User: My target is uL24, a protein of the large ribosomal subunit. Where does this antibody Fv sit on it?

Target: MQKIRRDDEIIVIAGKDKGKRGKVLKVLADDRLVIGGVNLVKRHTKPNPMAGVQGGIVEKEAPLHASNVAIFNGETNKADRVGFKVEDGKKIRVFKSTQKAVDA

Starting design: VH: EVQLVESGGGLVQPGGSLRLSCAASGFTFSDHSMNWVRQAPGKGLEWVGQILSKKYSYTTHYAESVKGRFTISRDDSKNSLYLQMNSLKTEDTAVYYCARGSTVGKGIDYWGQGTTVTVSS VL: DIVMTQTPLSLSVTPGQPASISCKSSQSLVWDGVYEVLNWVLQKPGQSPQRLIYEYYKLDSGVPDRFSGSGSGTDFTLKISRVEAEDVGVYYCMQFKTNPTFGQGTKLEIK

In silico complex, binder last:
Amino acid sequence: MQKIRRDDEIIVIAGKDKGKRGKVLKVLADDRLVIGGVNLVKRHTKPNPMAGVQGGIVEKEAPLHASNVAIFNGETNKADRVGFKVEDGKKIRVFKSTQKAVDA
Amino acid sequence: EVQLVESGGGLVQPGGSLRLSCAASGFTFSDHSMNWVRQAPGKGLEWVGQILSKKYSYTTHYAESVKGRFTISRDDSKNSLYLQMNSLKTEDTAVYYCARGSTVGKGIDYWGQGTTVTVSS
Amino acid sequence: DIVMTQTPLSLSVTPGQPASISCKSSQSLVWDGVYEVLNWVLQKPGQSPQRLIYEYYKLDSGVPDRFSGSGSGTDFTLKISRVEAEDVGVYYCMQFKTNPTFGQGTKLEIK
């Protein structure tokens, strides 16, 4: 059962973007994540005339390792950890500090 | 403010012809690809075709359902996009939208209000 | 042509509750190894379509932050964290890697 999932709100806890919050856009292999607005890099893109795209430079989120982020608990307004508990026969994710469901 | 205003819709018999126009304002029309998208009554959206900017030699692309019957053109001096529809079929009955292509990875960013084409005996 | 498949085709949601719409493409939508060429489009009742999201997750100007997009390659999701009455309409995903194609649409209603 994965601790960090697509669409989770996270906060960056290490590196150049420390303190930034964002939503998880992708969960990749080897514990890497792509997070909206975080770890932005510039990329050149080719024109795509068939799609009407002229090309140019875009900013794109590069992957970063999950060790650089924590789940963000909006109730406490702090970084938190993901735990699990069984509720009605189902294993659910909870914020460790509050024991409330991550997926409310 | 970006504006796209379609006109020229109406009632036409099968096998007939009709020409739609789209007047553009509020942006540099010559920099953008332009699209026609249609919506049959009670149905979803269907891309009809596009014409690219002058930079891409005004190249056109069409959905298979309209190839050989529809022709897209533009006049950059008049900020206008056109759709010539020939050999119309009842299946061509739809609201036709003029739609602007955005730059770099943004798709279709602005849509007009549409003009209605009815192909019926 | 790239086939876009939306699920569900219809949603009925109590106000204040979340909604989730899936869109799957028959081919990867990554352009030039850099970004996914996917829009989410909303057509409110009696109105023309309007772009909601571009590059699968970036909100268009004026779109409330209760909307979010996520996904990768071939699998994309639009979420509304708390549905409001103004969110009623039909949601389409659209690819433009090749000749543009749309999903079937997902009609969102308030119950």

Advisor: The site includes the target's Arg43 to Gln54 stretch, plus Arg6, Asp7, Lys23, Leu25, Lys26, Lys60 and Glu61. All structures and outcomes here are computational predictions about the interface, not measurements. H: and L: mark the heavy and light chains, target residues have no prefix, and each chain is numbered sequentially.

User: H:Val104 grazes Val53 and Gln54, while L:Val37 has no stable contact. What's the verdict on H:Val104Asp/L:Val37His?

Advisor: Favourable: predicted binding improves, and both mutations carry forward. H:Asp104 forms a backbone-to-backbone hydrogen bond with Gly52, and L:His37 rests against Ala51. Either could help, but this candidate cannot separate them.

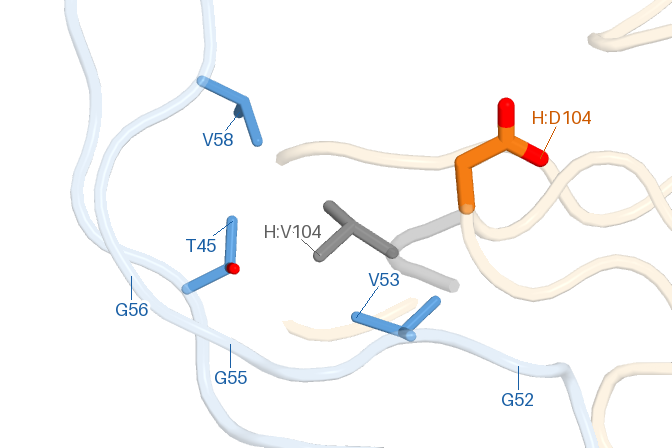
H:Val104Asp, old side chain gray and new orange, with target residues including Gly52 and Val53 in blue. These views use one predicted model apiece and draw its polar contacts as dashes; some don't hold up in repeat predictions, and the text doesn't count them.

User: L:Trp31 hydrogen-bonds to the Lys46 backbone and lies against Lys46, Pro47 and Asn48. Does L:Trp31Thr make the binder less effective?

Advisor: No, it is predicted to be equally effective, and tryptophan stays. Threonine makes no lasting contact, so the contacts don't explain this tolerance.

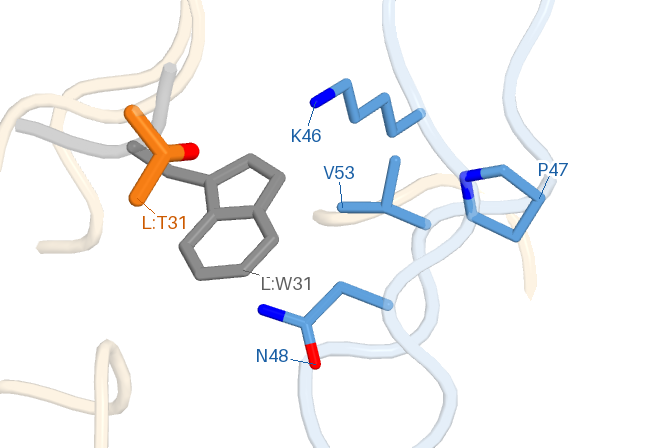
L:Trp31Thr beside Lys46, Pro47 and Asn48.

User: H:Lys55 only brushes Gln54. Would binding suffer with H:Lys55Leu?

Advisor: No, it is expected to hold steady, so lysine remains. Leucine packs against Gln54, but H:Thr103 loses its hydrogen bond there, perhaps an even trade.

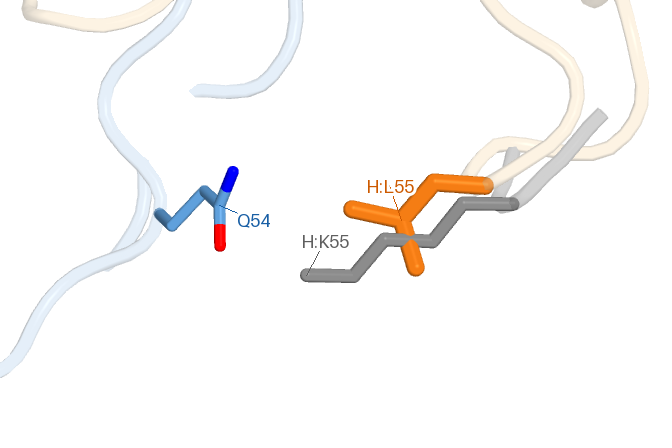
H:Lys55Leu beside Gln54.

User: L:Tyr35 sits against Thr45 and Val53. Is L:Tyr35Leu a poorer binder than the best design so far?

Advisor: No, it is a better predicted binder, and leucine is kept. It touches the same residues, while L:Glu36 gains a salt bridge to Lys60 and the light-chain framework adds contacts with Leu25. A smaller hydrophobic side chain may let its neighbours settle closer.

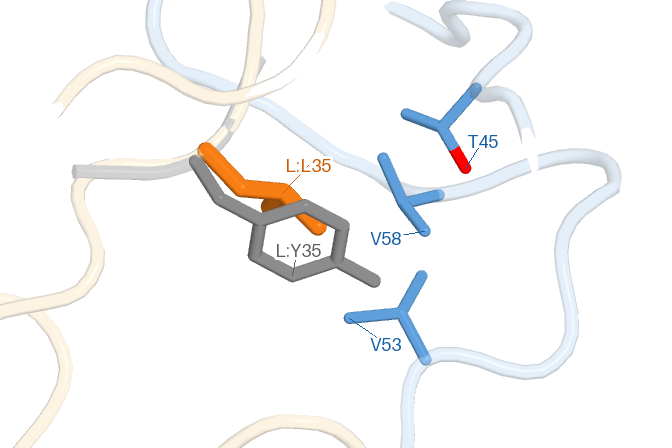
L:Tyr35Leu with Thr45, Val53 and Val58.

User: L:Tyr56 leans on Leu25. What's the verdict on L:Tyr56Asn?

Advisor: Unfavourable, with weaker predicted binding. Asparagine loses that contact, probably being too short and polar to cover a leucine.

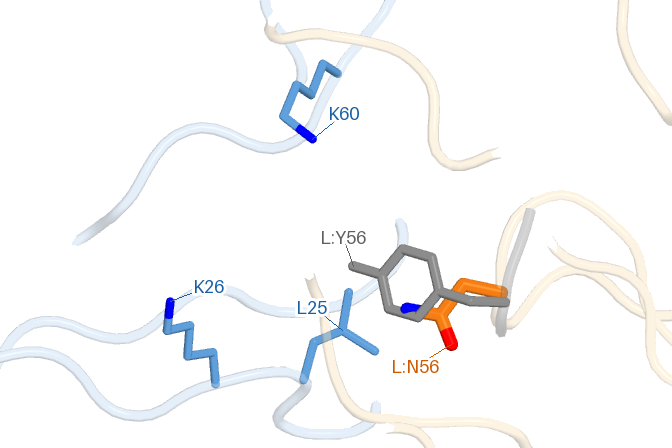
L:Tyr56Asn with Leu25, Lys26 and Lys60.

User: Back to L:Trp31, lying along Lys46 to Asn48. Does L:Trp31Tyr make the binder less effective?

Advisor: No, it is modelled as equally effective, so tryptophan stays. Tyrosine hydrogen-bonds to the Lys46 and Pro47 backbones, but L:His37 and L:Lys97 lose their bonds to Asn48, possibly cancelling any gain.

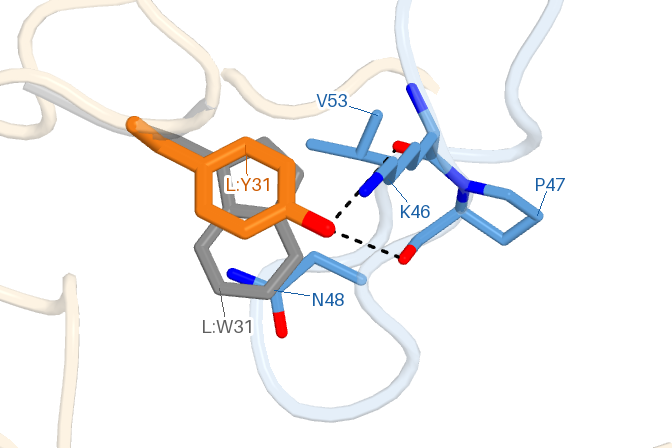
L:Trp31Tyr beside Lys46, Pro47 and Asn48.

User: L:Thr98 hardly reaches Met50. Would L:Thr98Ala hurt binding?

Advisor: No, predicted binding holds steady, and threonine remains. Alanine's contact is just as faint, suggesting this side chain contributes little.

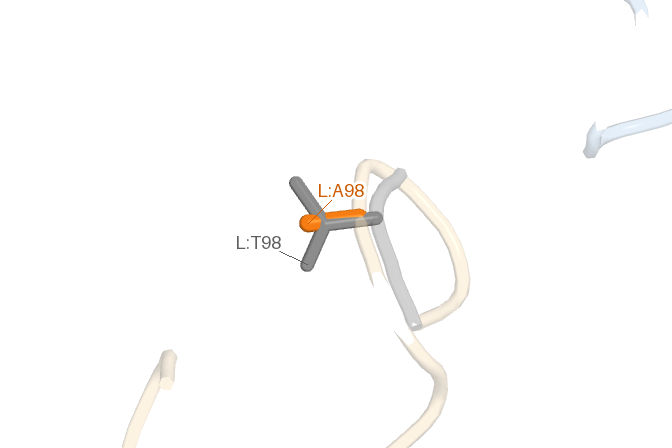
L:Thr98Ala, with no target residue near enough to draw.

User: H:Gln50 packs against Met50 and hydrogen-bonds to its backbone. Is H:Gln50Tyr a poorer binder than the best design so far?

Advisor: Yes, a poorer one in the prediction. Tyrosine keeps the packing but drops the hydrogen bond, and the bonds from H:Lys55 and H:Thr103 to Gln54 also go. The bulky ring probably cannot place a polar group where glutamine's amide sits.

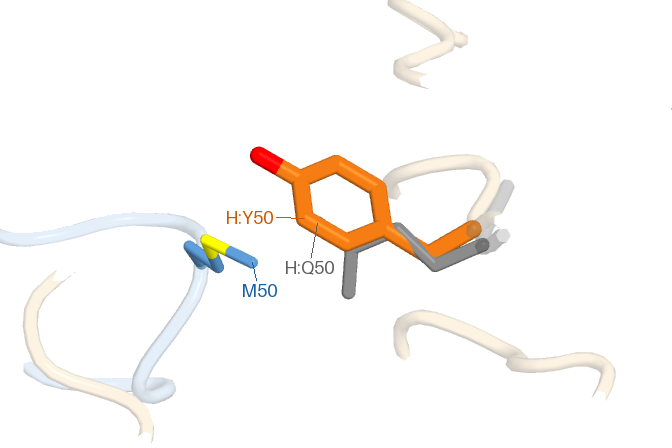
H:Gln50Tyr beside the target's Met50.

User: H:Lys55 now hydrogen-bonds to Gln54. What's the verdict on H:Lys55Ser?

Advisor: Neutral. Computed binding is unchanged, and lysine stays. Serine has no settled contact, so that bond appears dispensable.

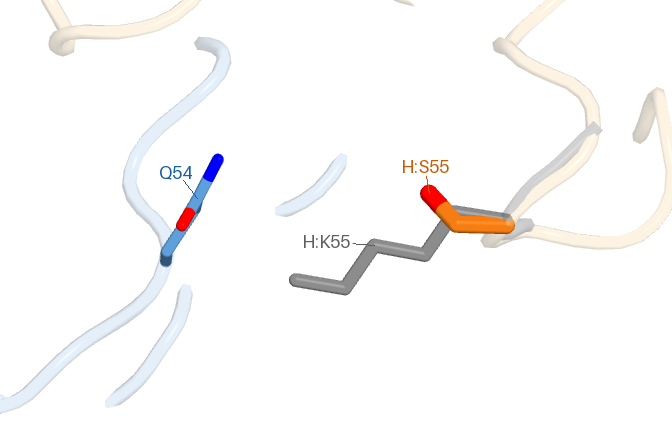
H:Lys55Ser beside Gln54.

User: L:Asp32 lies against Lys46 and hydrogen-bonds to its backbone, while L:Tyr56 touches Leu25. Does L:Asp32Arg/L:Tyr56Phe make the binder less effective?

Advisor: Yes, it is predicted to be less effective. Phenylalanine covers Leu25 and Lys26, but arginine loses the hydrogen bond and brings positive charge near Lys46. Repulsion is a plausible cause, though neither mutation is tested alone.

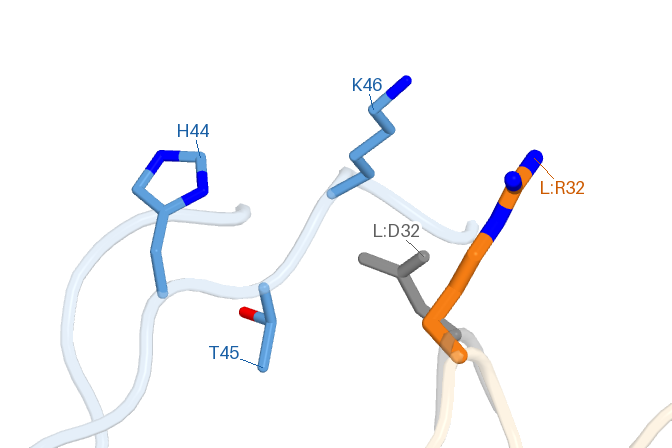
L:Asp32Arg with His44, Thr45 and Lys46.

User: With L:Asp32 holding Lys46, and L:Leu35 against Thr45 and Val53, would binding suffer from L:Asp32Ser/L:Leu35Trp?

Advisor: Yes, modelled binding suffers. Serine keeps the backbone bond and tryptophan also reaches Val58, but the L:Glu36 salt bridge to Lys60 and the L:His37 bond to Asn48 disappear. Lost charge, added bulk or both could be responsible.

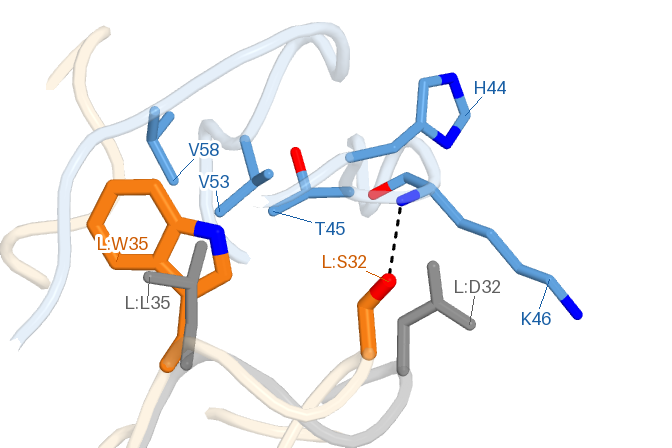
L:Asp32Ser/L:Leu35Trp with Thr45, Lys46, Val53 and Val58.

User: L:Phe96 rests on Ala51. Is L:Phe96Met a poorer binder than the best design so far?

Advisor: No, it is predicted to bind better, and it carries forward. Methionine still touches Ala51, while H:Trp47 now meets Met50 and L:Tyr56 meets Lys26, although L:Glu36 loses its bridge to Lys60. A flexible side chain may fit here more easily than a rigid ring.

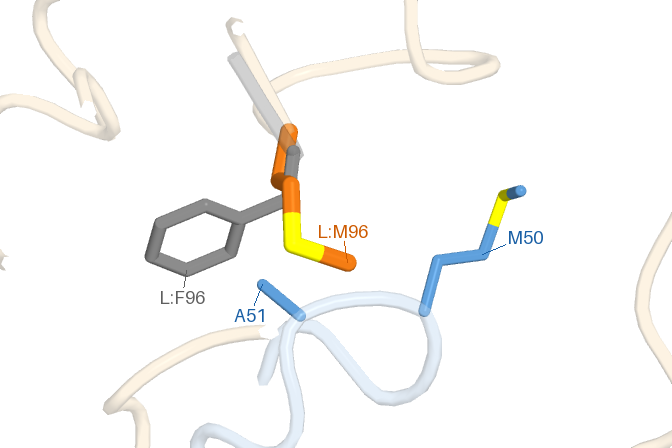
L:Phe96Met beside Met50 and Ala51.

User: L:Val34 nestles among Arg43, Thr45 and Lys60. What's the verdict on L:Val34Glu?

Advisor: Unfavourable, with weaker computed binding. Glutamate keeps the packing and adds a salt bridge and a backbone hydrogen bond to Lys60, so the contacts don't explain it. Partly burying a charge may cost more than those bonds return.

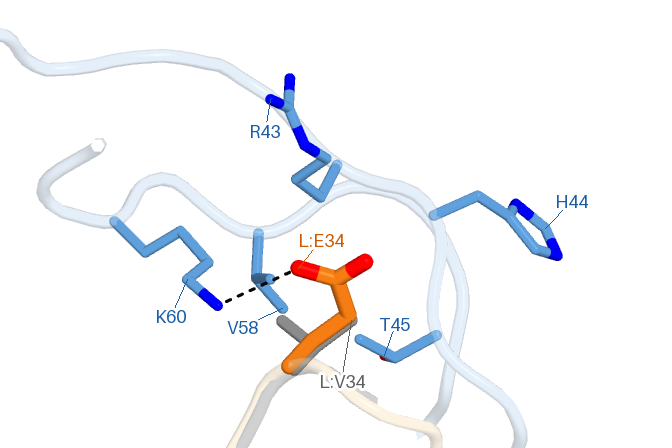
L:Val34Glu with Arg43, Thr45 and Lys60.

User: H:Asp104 bonds to Gly52, backbone to backbone. Does H:Asp104Ser make the binder less effective?

Advisor: No, it is equally effective in the prediction, and aspartate stays. Serine makes the same bond, so the negative charge seems unnecessary.

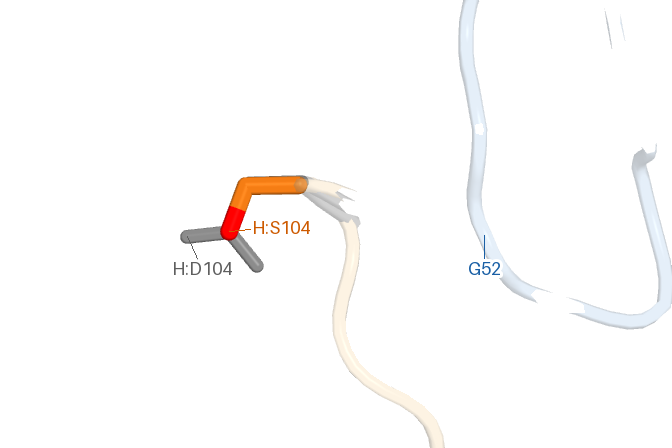
H:Asp104Ser beside Gly52.

User: L:Asp32 still has its packing and hydrogen bond at Lys46. Would binding suffer with L:Asp32Leu alone?

Advisor: Yes, predicted binding suffers greatly. Leucine touches Lys46 but cannot make the hydrogen bond, and L:Trp31 loses its own bond to that backbone. A nonpolar group probably suits neither the backbone nor the nearby positive charge.

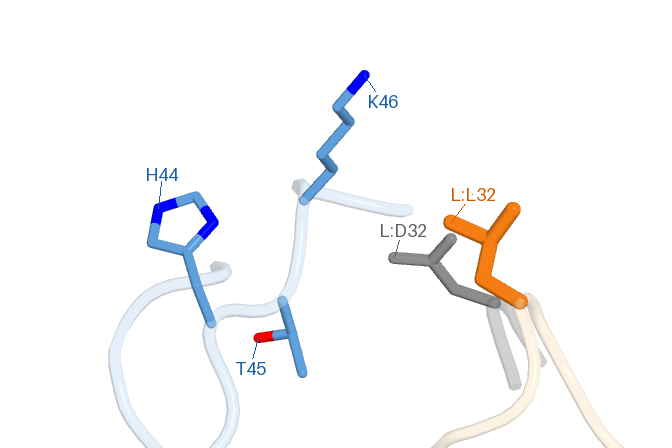
L:Asp32Leu with His44, Thr45 and Lys46.

User: At that same Lys46 contact, is L:Asp32Glu a poorer binder than the best design so far?

Advisor: Yes, it is modelled as poorer. Glutamate retains the charge and packing but loses the hydrogen bond, suggesting that aspartate's shorter reach matters.

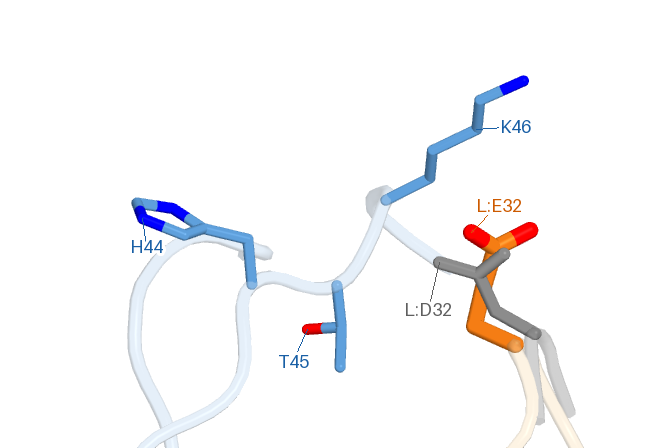
L:Asp32Glu with His44, Thr45 and Lys46.

User: H:Ser102 skims Ala51 and Gly52. What's the verdict on H:Ser102Arg?

Advisor: Unfavourable, with weaker binding expected. Arginine also only skims them. H:Lys55 loses its bond to Gln54, but that loss is tolerated in H:Lys55Ser, so the contacts offer no clear explanation.

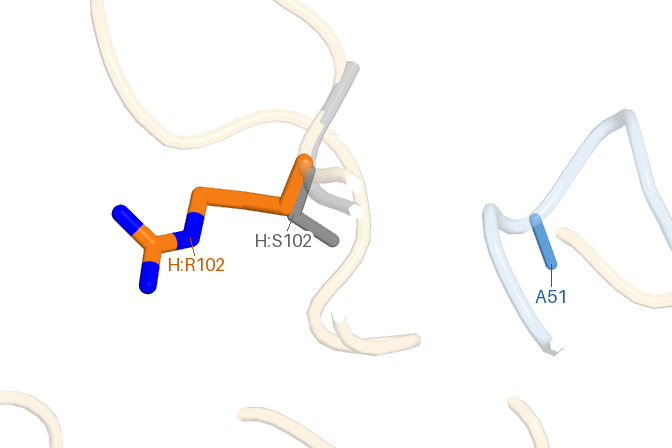
H:Ser102Arg beside Ala51.

User: Which design is best overall?

Advisor: The one carrying H:Val104Asp/L:Tyr35Leu/L:Val37His/L:Phe96Met. It is predicted to bind far better than the start, with moderate confidence in the modelled interface.

Final design: VH: EVQLVESGGGLVQPGGSLRLSCAASGFTFSDHSMNWVRQAPGKGLEWVGQILSKKYSYTTHYAESVKGRFTISRDDSKNSLYLQMNSLKTEDTAVYYCARGSTDGKGIDYWGQGTTVTVSS VL: DIVMTQTPLSLSVTPGQPASISCKSSQSLVWDGVLEHLNWVLQKPGQSPQRLIYEYYKLDSGVPDRFSGSGSGTDFTLKISRVEAEDVGVYYCMQMKTNPTFGQGTKLEIK

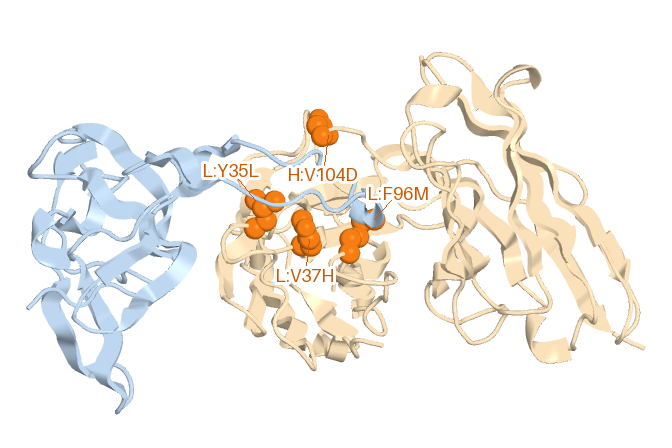
The final complex, target pale blue and binder pale orange, with side chains that differ from the start as orange spheres.

User: What does this target want from a binder?

Advisor: The predictions favour well-placed polar groups facing the target's backbone, most clearly L:Asp32 at Lys46 and H:Gln50 at Met50. Around them, they favour modest hydrophobic side chains: L:Val34 and L:Leu35 by Thr45, and L:Met96 on Ala51. L:Tyr56 suits Leu25 better than a short polar residue does. L:His37 meets Asn48 and Ala51, though its benefit is never separated from that of H:Asp104. L:Trp31, L:Thr98, H:Lys55 and H:Asp104 tolerate the replacements tried.

The predictions argue against lengthening L:Asp32 or, above all, making it nonpolar. They also disfavour tyrosine in place of H:Gln50, arginine in place of H:Ser102, and glutamate in place of L:Val34, even with basic target residues nearby.